Target, a hemerythrin-like domain-containing protein from Thermomonosporaceae: MGAFATRPREVICHTLVRAPHDAFRRDLDRLAAAAAAGKGGRPHVRAGWDNLKEQIRLHHDLEDAVLWPRAARADGGPAGRAVLAQMHAEHARIGPLAGRVDAAIRAIGGRDGAERTGDLAAAVRELREALEAHLRHEEMSAVPLAEAVLGPGDWRAVAEEAGGRWGAGASLFVPWVVDGIAPVERSRFLMALPAPVRERNRVMWEPRYRKRRLWSL

Starting design, a 69-residue minibinder: MTPIQKEVYDYVKKNFLKFLKKHSDSMDFAQAVLTIFFLKDIIASGDDSEETQEFLKPMLKWFKKVLNK

A model of the two together, with the target as the first chain:
């Protein structure tokens, strides 16, 4: 990543959008597997879901409040307006689906039954399908638009406006993104970060994150 | 803001145009933008712990080093 002829805006979009998207996919796969194994009620599965739910919410809030409006404004035409409206509408549909997963996990608490496991699996399947369609649409439309129209001054403004919206803090966001992913993707993400951040993540953030044992069965 | 948070933020804000002109086509620019996200996140969260303050010192050193490339 550091020696690549990749444009800075593509690196920023990968860090803020594409890499978190892959983390969503990873965690939903973990949840689906736990549900299929009848382990959706385990405390560390619930903790993993709680984190994923919040990461999705924060990610969509950052996009709806900051990233896509700025891309639409920079575009200045019907393509930008369409992307903004489509992404907002799709995010609005994801929220209730995440709520149904949350309700299904709570219903399992204190009892383990095939019906309750089936309810969770169905809710997870619905969320996964809707989210995957949304993520692919965003990656093929909104992300390329932002990469094309946002210049260096726009990226500074995005960074200034996005404060407090980044994954419940960098110390959670960074280890969450890289947890259990392929070494090449881990390196791609971490090498986009300033060296002091990479070192802090290596010596403190990841070890602290691993102690939470999210998704442990 | 703590004194070190303000020092780092002011330094980055004051020198960002120089980053832009010097590093707009490089990883260093992307890293500088992402650092603004980190700083704003720390400020917004109210994290004034010693751990965070000690982390910010090497961040400031990193920005100064990058500008002198």
């Amino acid at each position: 990543m550091g020696a690549f002829a990749t444009r800075p805006r593509e690196v920023i979009c990968h860090t803020l959008v594409r890499a978190p998207h892959d983390a969503f996919r990873r965690d939903l796969d973990r949840l689906a597997a736990a549900a299929a194994a009848g382990k959706g009620g385990r405390p560390h599965v619930r903790a993993g879901w709680d984190n994923l739910k919040e990461q999705i919410r924060l990610h969509h809030d950052l996009e709806d409040a900051v990233l896509w409006p700025r891309a639409a404004r920079a575009d200045g035409g019907p393509a930008g307006r369409a992307v903004l409206a489509q992404m907002h509408a799709e995010h609005a549909r994801i929220g209730p689906l995440a709520g149904r997963v949350d309700a299904a996990i709570r219903a399992i608490g204190g009892r383990d039954g095939a019906e309750r496991t089936g309810d969770l699996a169905a809710a997870v399947r619905e969320l996964r399908e809707a989210l995957e369609a949304h993520l692919r649409h965003e990656e093929m439309s909104a992300v390329p638009l932002a990469e094309a129209v946002l210049g260096p001054g726009d990226w500074r403004a995005v960074a200034e406006e996005a404060g407090g919206r980044w994954g419940a803090g960098a110390s959670l966001f960074v280890p969450w993104v890289v947890d259990g992913i392929a070494p090449v993707e881990r390196s791609r993400f971490l090498m986009a970060l300033p060296a002091p951040v990479r070192e802090r993540n290596r010596v403190m953030w990841e070890p602290r994150y691993r102690k939470r044992r999210l998704w442990s069965l | 803001m703590t004194p070190i948070q303000k020092e780092v933020y002011d330094y980055v804000k004051k020198n960002f145009l120089k980053f832009l002109k010097k590093h707009s086509d490089s990883m260093d620019f992307a890293q500088a933008v992402l650092t603004i996200f980190f700083l704003k996140d720390i400020i917004a969260s109210g994290d004034d712990s010693e751990e965070t303050q000690e982390f910010l010192k090497p961040m400031l050193k990193w920005f100064k080093k990058v500008l002198n490339k």

The site is largely helical and includes target P8 to L16, P152 to V174, and M191 to R208. Binder helix 2 lies across its middle, with helix 1 beside target P152 and R156, and helix 3 along target P194 to R208. All structures and outcomes here are computed predictions of the interface, not measurements. Each step mutates the incumbent, the best binder so far.

## Step 1: F29V+E51W+M59R

Binder F29 rests on target P8 and P152, and binder M59 on target P196 and V197. Binder E51 touches target M204 and forms a salt bridge with R208. Bearing these substitutions, the binder is predicted to bind far less strongly. No reliable pose emerges, so contacts cannot assign the cause. Placing arginine against a nonpolar patch is one possible cost.

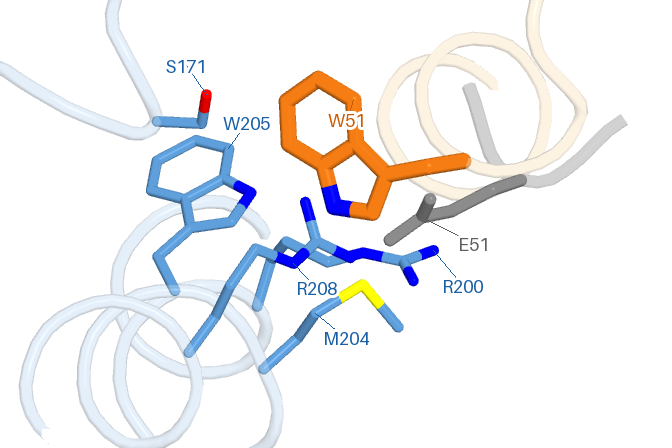
E51W overlaid on the earlier pose near target R200, M204 and R208, with the old side chain gray, the new orange and target residues blue. In every panel, a dashed line is a polar contact in that particular model; only those that persist from model to model count as bonds in the text.

## Step 2: Q31Y+L34E

Binder Q31 hydrogen-bonds to the backbone of target M191 and L193, while binder L34 sits against target T15 and L16. In silico, the variant's affinity declines sharply relative to the incumbent. Its placement is uncertain, but losing the glutamine amide and burying a carboxylate could both be costly.

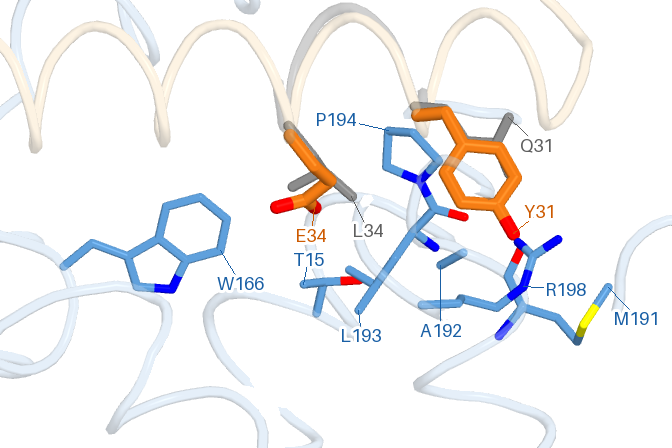
Q31Y+L34E overlaid on the earlier pose, near target T15, M191 and L193.

## Step 3: E51V

This mutation replaces only the glutamate that meets target M204 and R208. Were the binder to take on E51V, the predicted result would be weaker binding. Valine only grazes target M204 and cannot pair with R208. The lost salt bridge is the likely cause, although contacts also shift along binder helix 2.

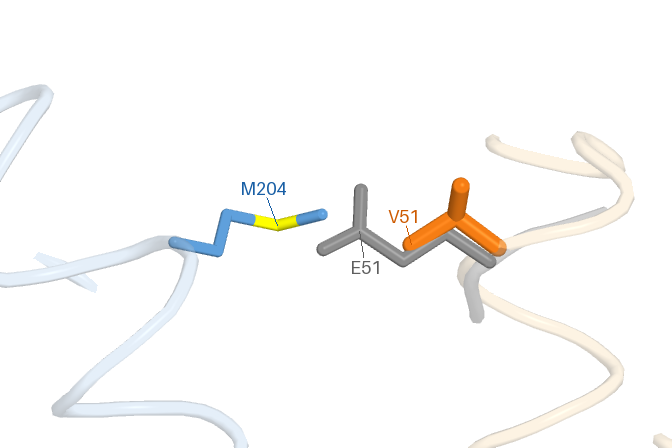
E51V beside target M204, with the old binder overlaid on the new pose.

## Step 4: F16Y+Q31W+F55E

Binder F16 touches target R156, binder Q31 bonds to the target backbone, and binder F55 covers target P196, V197 and R200. With these substitutions, the binder is expected to bind much more weakly. No dependable pose is found. A bulky ring at binder position 31 may fit poorly, but its effect is not isolated.

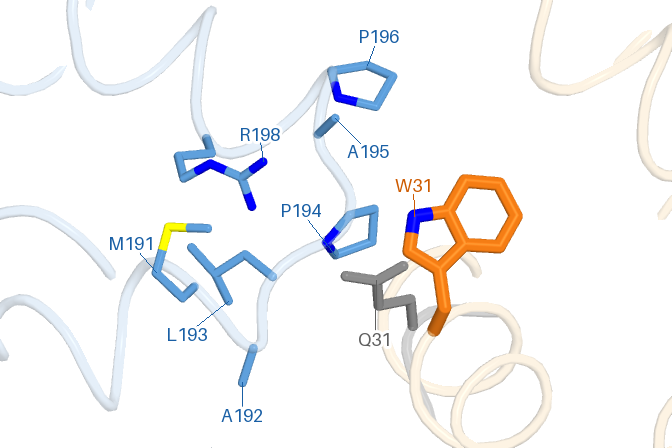
Q31W near target M191, L193 and P194.

## Step 5: M27G

Binder M27, early in helix 2, leans on target V11. The variant's computed affinity is about level with the incumbent, which stays. Glycine makes no stable target contact, suggesting that the methionine contributes little.

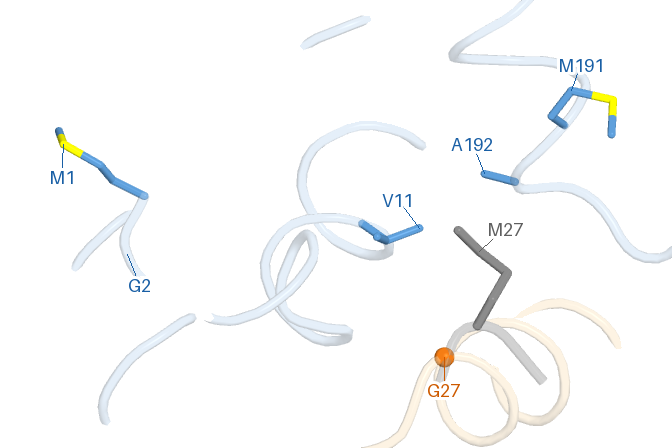
M27G near target V11, M191 and A192.

## Step 6: L20E+M27I

Binder L20, in helix 1, touches target P152, and binder M27 touches target V11. Taking on both mutations would improve predicted binding, and the variant becomes the incumbent. Binder E20 still meets target P152 and adds a hydrogen bond to the G153 backbone, while binder I27 only brushes target M191 and A192. The new bond is a plausible source of the gain, though neither mutation is tested alone.

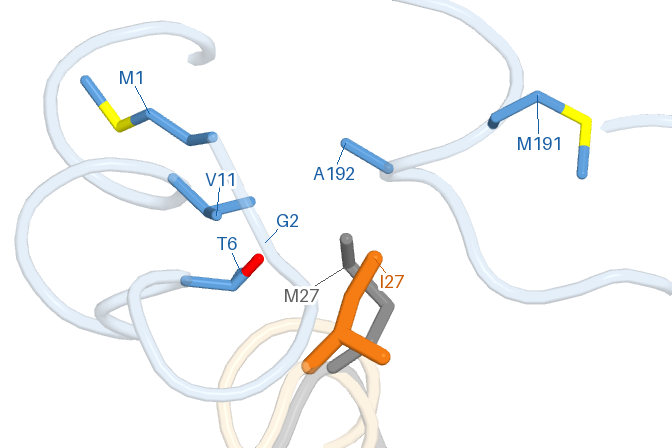
M27I near target V11, M191 and A192.

## Step 7: D25V+E54D+W62V

Binder D25, in a loop, and E54, in helix 3, skim target P8 and R200 respectively. Binder W62 lies on target P194 and P196. Bearing these substitutions, the binder is modelled to bind far less strongly. Binder V25 remains marginal, and D54 and V62 hold no lasting contact. Aromatic rings stack well on prolines, so losing the tryptophan may be the main cost.

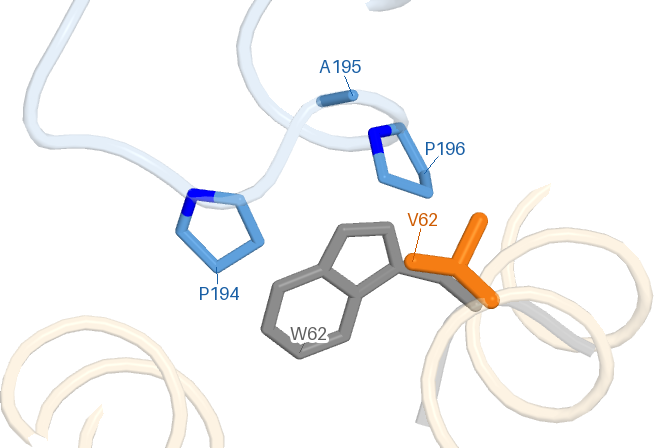
W62V beside target P194, A195 and P196.

## Step 8: F16M+F29W+D41A

Binder F16 meets target R156, and binder F29 meets target P8 and P152. Binder D41 hydrogen-bonds to the target backbone at G163 and G167 through A170. In silico, affinity improves greatly, and all three mutations carry forward.

Binder M16 retains target R156, binder W29 additionally reaches target I12 and W155, and binder A41 fits against target G163 and G167. Binder K13 gains a salt bridge with target E160. The larger ring may bury more nonpolar surface, while alanine may avoid the cost of stripping water from aspartate.

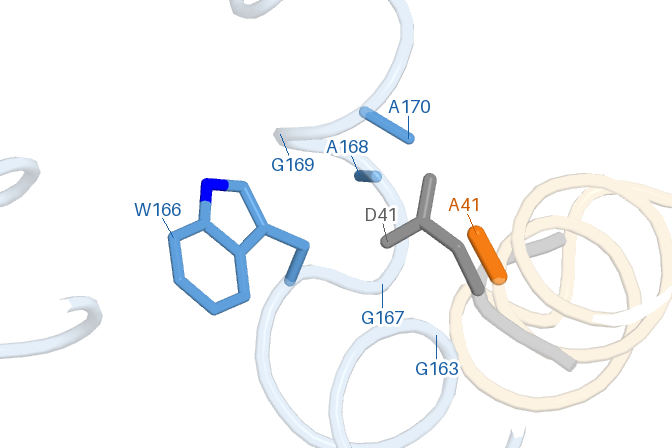
D41A near target G163 and W166 through A170.

## Step 9: M16Q+W29L

Binder M16 contacts target R156, and binder W29 spans target P8, I12, P152 and W155. Were the binder to adopt this pair, predicted binding would hardly change, so the incumbent stays. Binder Q16 keeps target R156, but binder L29 reaches only target P8. This tolerance hints that D41A matters in step 8, without proving it.

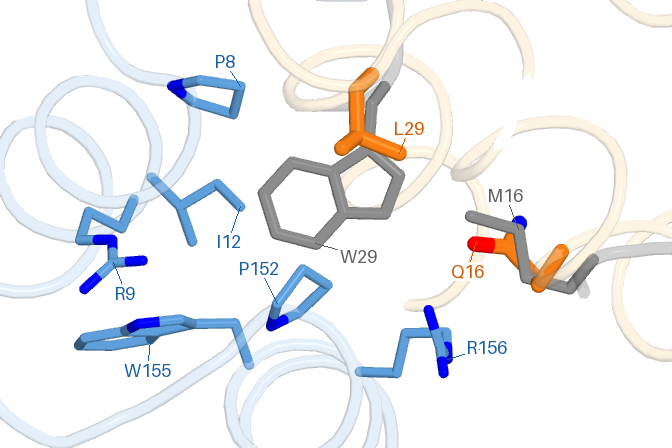
M16Q+W29L near target P8, I12, W155 and R156.

## Step 10: Q31W+E51Y

Binder Q31 bonds to the backbone of target M191 and L193, and binder E51 pairs with target R208. Carrying these substitutions, the binder is predicted to bind less strongly. Binder W31 merely grazes target M191, A192 and P194, while binder Y51 lies against target R200 and M204. Ring contacts apparently fail to replace the lost polar interactions.

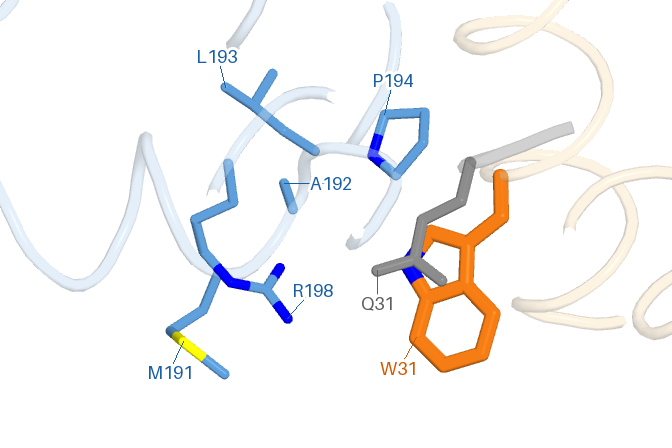
Q31W near target M191, A192 and P194.

## Step 11: I36V+A44L+E51K

In helix 2, binder I36 touches target R156, A159 and E160, and binder A44 touches target G164. Binder E51 bridges to target R208. The variant's computed affinity falls below the incumbent's. Binder V36 loses target R156, binder L44 finds no stable partner, and binder K51 keeps only target M204. Reversing the charge near target R208 probably contributes, consistent with step 3.

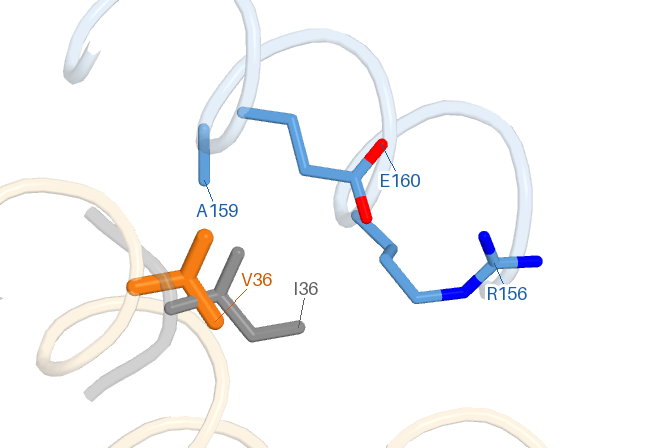
I36V beside target R156, A159 and E160.

## Step 12: K40Q+F55D

Binder K40 forms a salt bridge with target E160, and binder F55 covers target P196, V197, R200 and W205. Adopting both mutations would leave predicted binding about the same, and neither is kept. Binder Q40 touches target E160 and G163 without the bridge, while binder D55 forms one with target R200. The new charge pair may offset the losses.

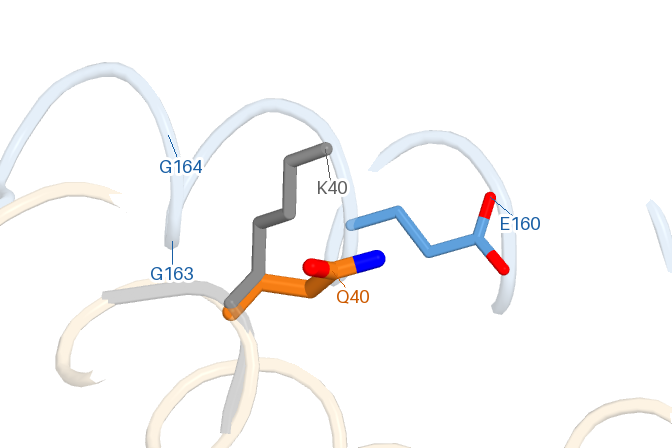
K40Q beside target E160, G163 and G164.

## Step 13: M16Y+D25I+F37I

Binder M16 touches target R156, and binder D25 skims target P8. Binder F37 nests among target A159, A162, G163, W166, A170 and F173. Bearing these substitutions, the binder is expected to bind far less strongly. Binder Y16 adds a hydrogen bond to the target P152 backbone, and binder I25 stays peripheral. Binder I37 reaches target L16 but loses G163, A170 and F173, suggesting an underfilled pocket, although the other mutations may contribute.

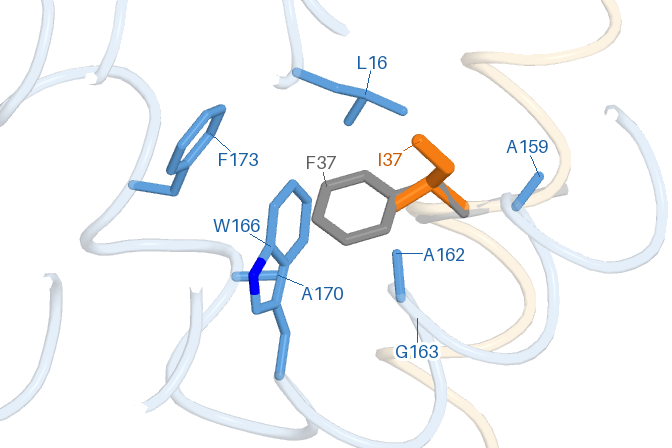
F37I among target L16, W166, A170 and F173.

## Step 14: T35G

Binder T35, in helix 2, has only glancing contact with target P194. In silico, the variant's affinity improves over the incumbent, and T35G is kept. Glycine also just brushes that proline. Elsewhere, binder E20 and S24 gain target P152 and binder L34 gains target A192, while binder Y9 and K13 release target E160. Removing the side chain may let the binder settle differently, but the local contacts do not explain the gain.

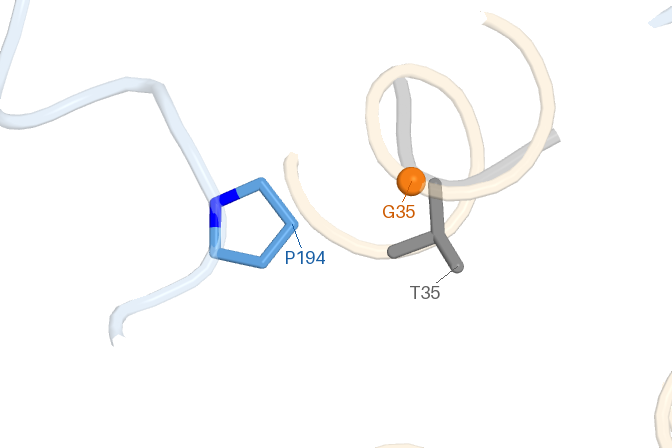
T35G beside target P194.

## Step 15: E20L+A44Y

Binder E20 now touches target P152 and forms a salt bridge with R156, while binder A44 sits on target G164. Were the binder to take on both mutations, predicted binding would weaken. Binder L20 scarcely reaches either former partner, whereas binder Y44 still meets target G164. The lost salt bridge is a likely cause, though the tyrosine's bulk could also matter.

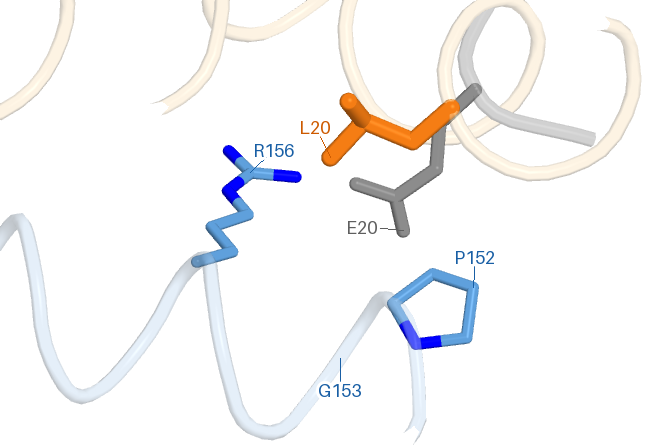
E20L near target P152, G153 and R156.

## The final design

The best design carries F16M+L20E+M27I+F29W+T35G+D41A. It is predicted to bind far better than the start, with a confidently modelled interface.

Final sequence: MTPIQKEVYDYVKKNMLKFEKKHSDSIDWAQAVLGIFFLKAIIASGDDSEETQEFLKPMLKWFKKVLNK

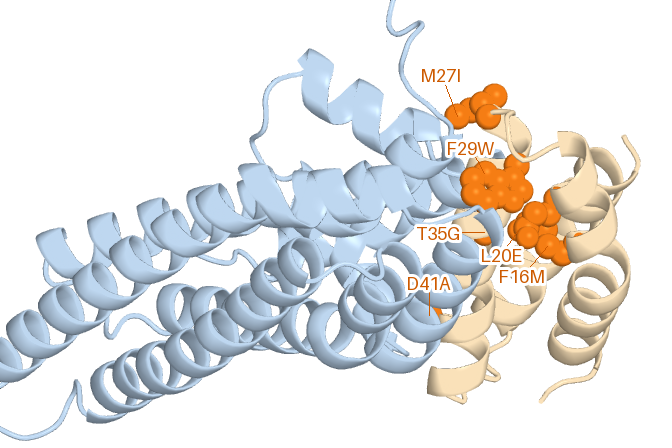
The final complex, with the target pale blue, the binder pale orange and side chains that differ from the start as orange spheres.

## What the target favors

The predictions favor a nonpolar core on binder helix 2, with aromatic F37 against target W166 and F173, and L34 beside target T15. Binder F38 also sits in this core but is never varied. On helix 3, they favor binder W62 over target P194 and P196. Around the core, they favor an amide at binder position 31 for the target backbone, and acids at binder positions 20 and 51 facing target R156 and R208. Small residues suit binder positions 35 and 41, while 16, 27, 29, 40 and 55 tolerate some change.

The changes to avoid are rings at binder position 31, charge at 34, smaller aliphatic residues at 37 or 62, removal of either acid, and possibly bulk at 44. Only E51V, M27G and T35G are tested singly, so the other preferences are inferred from combined mutations.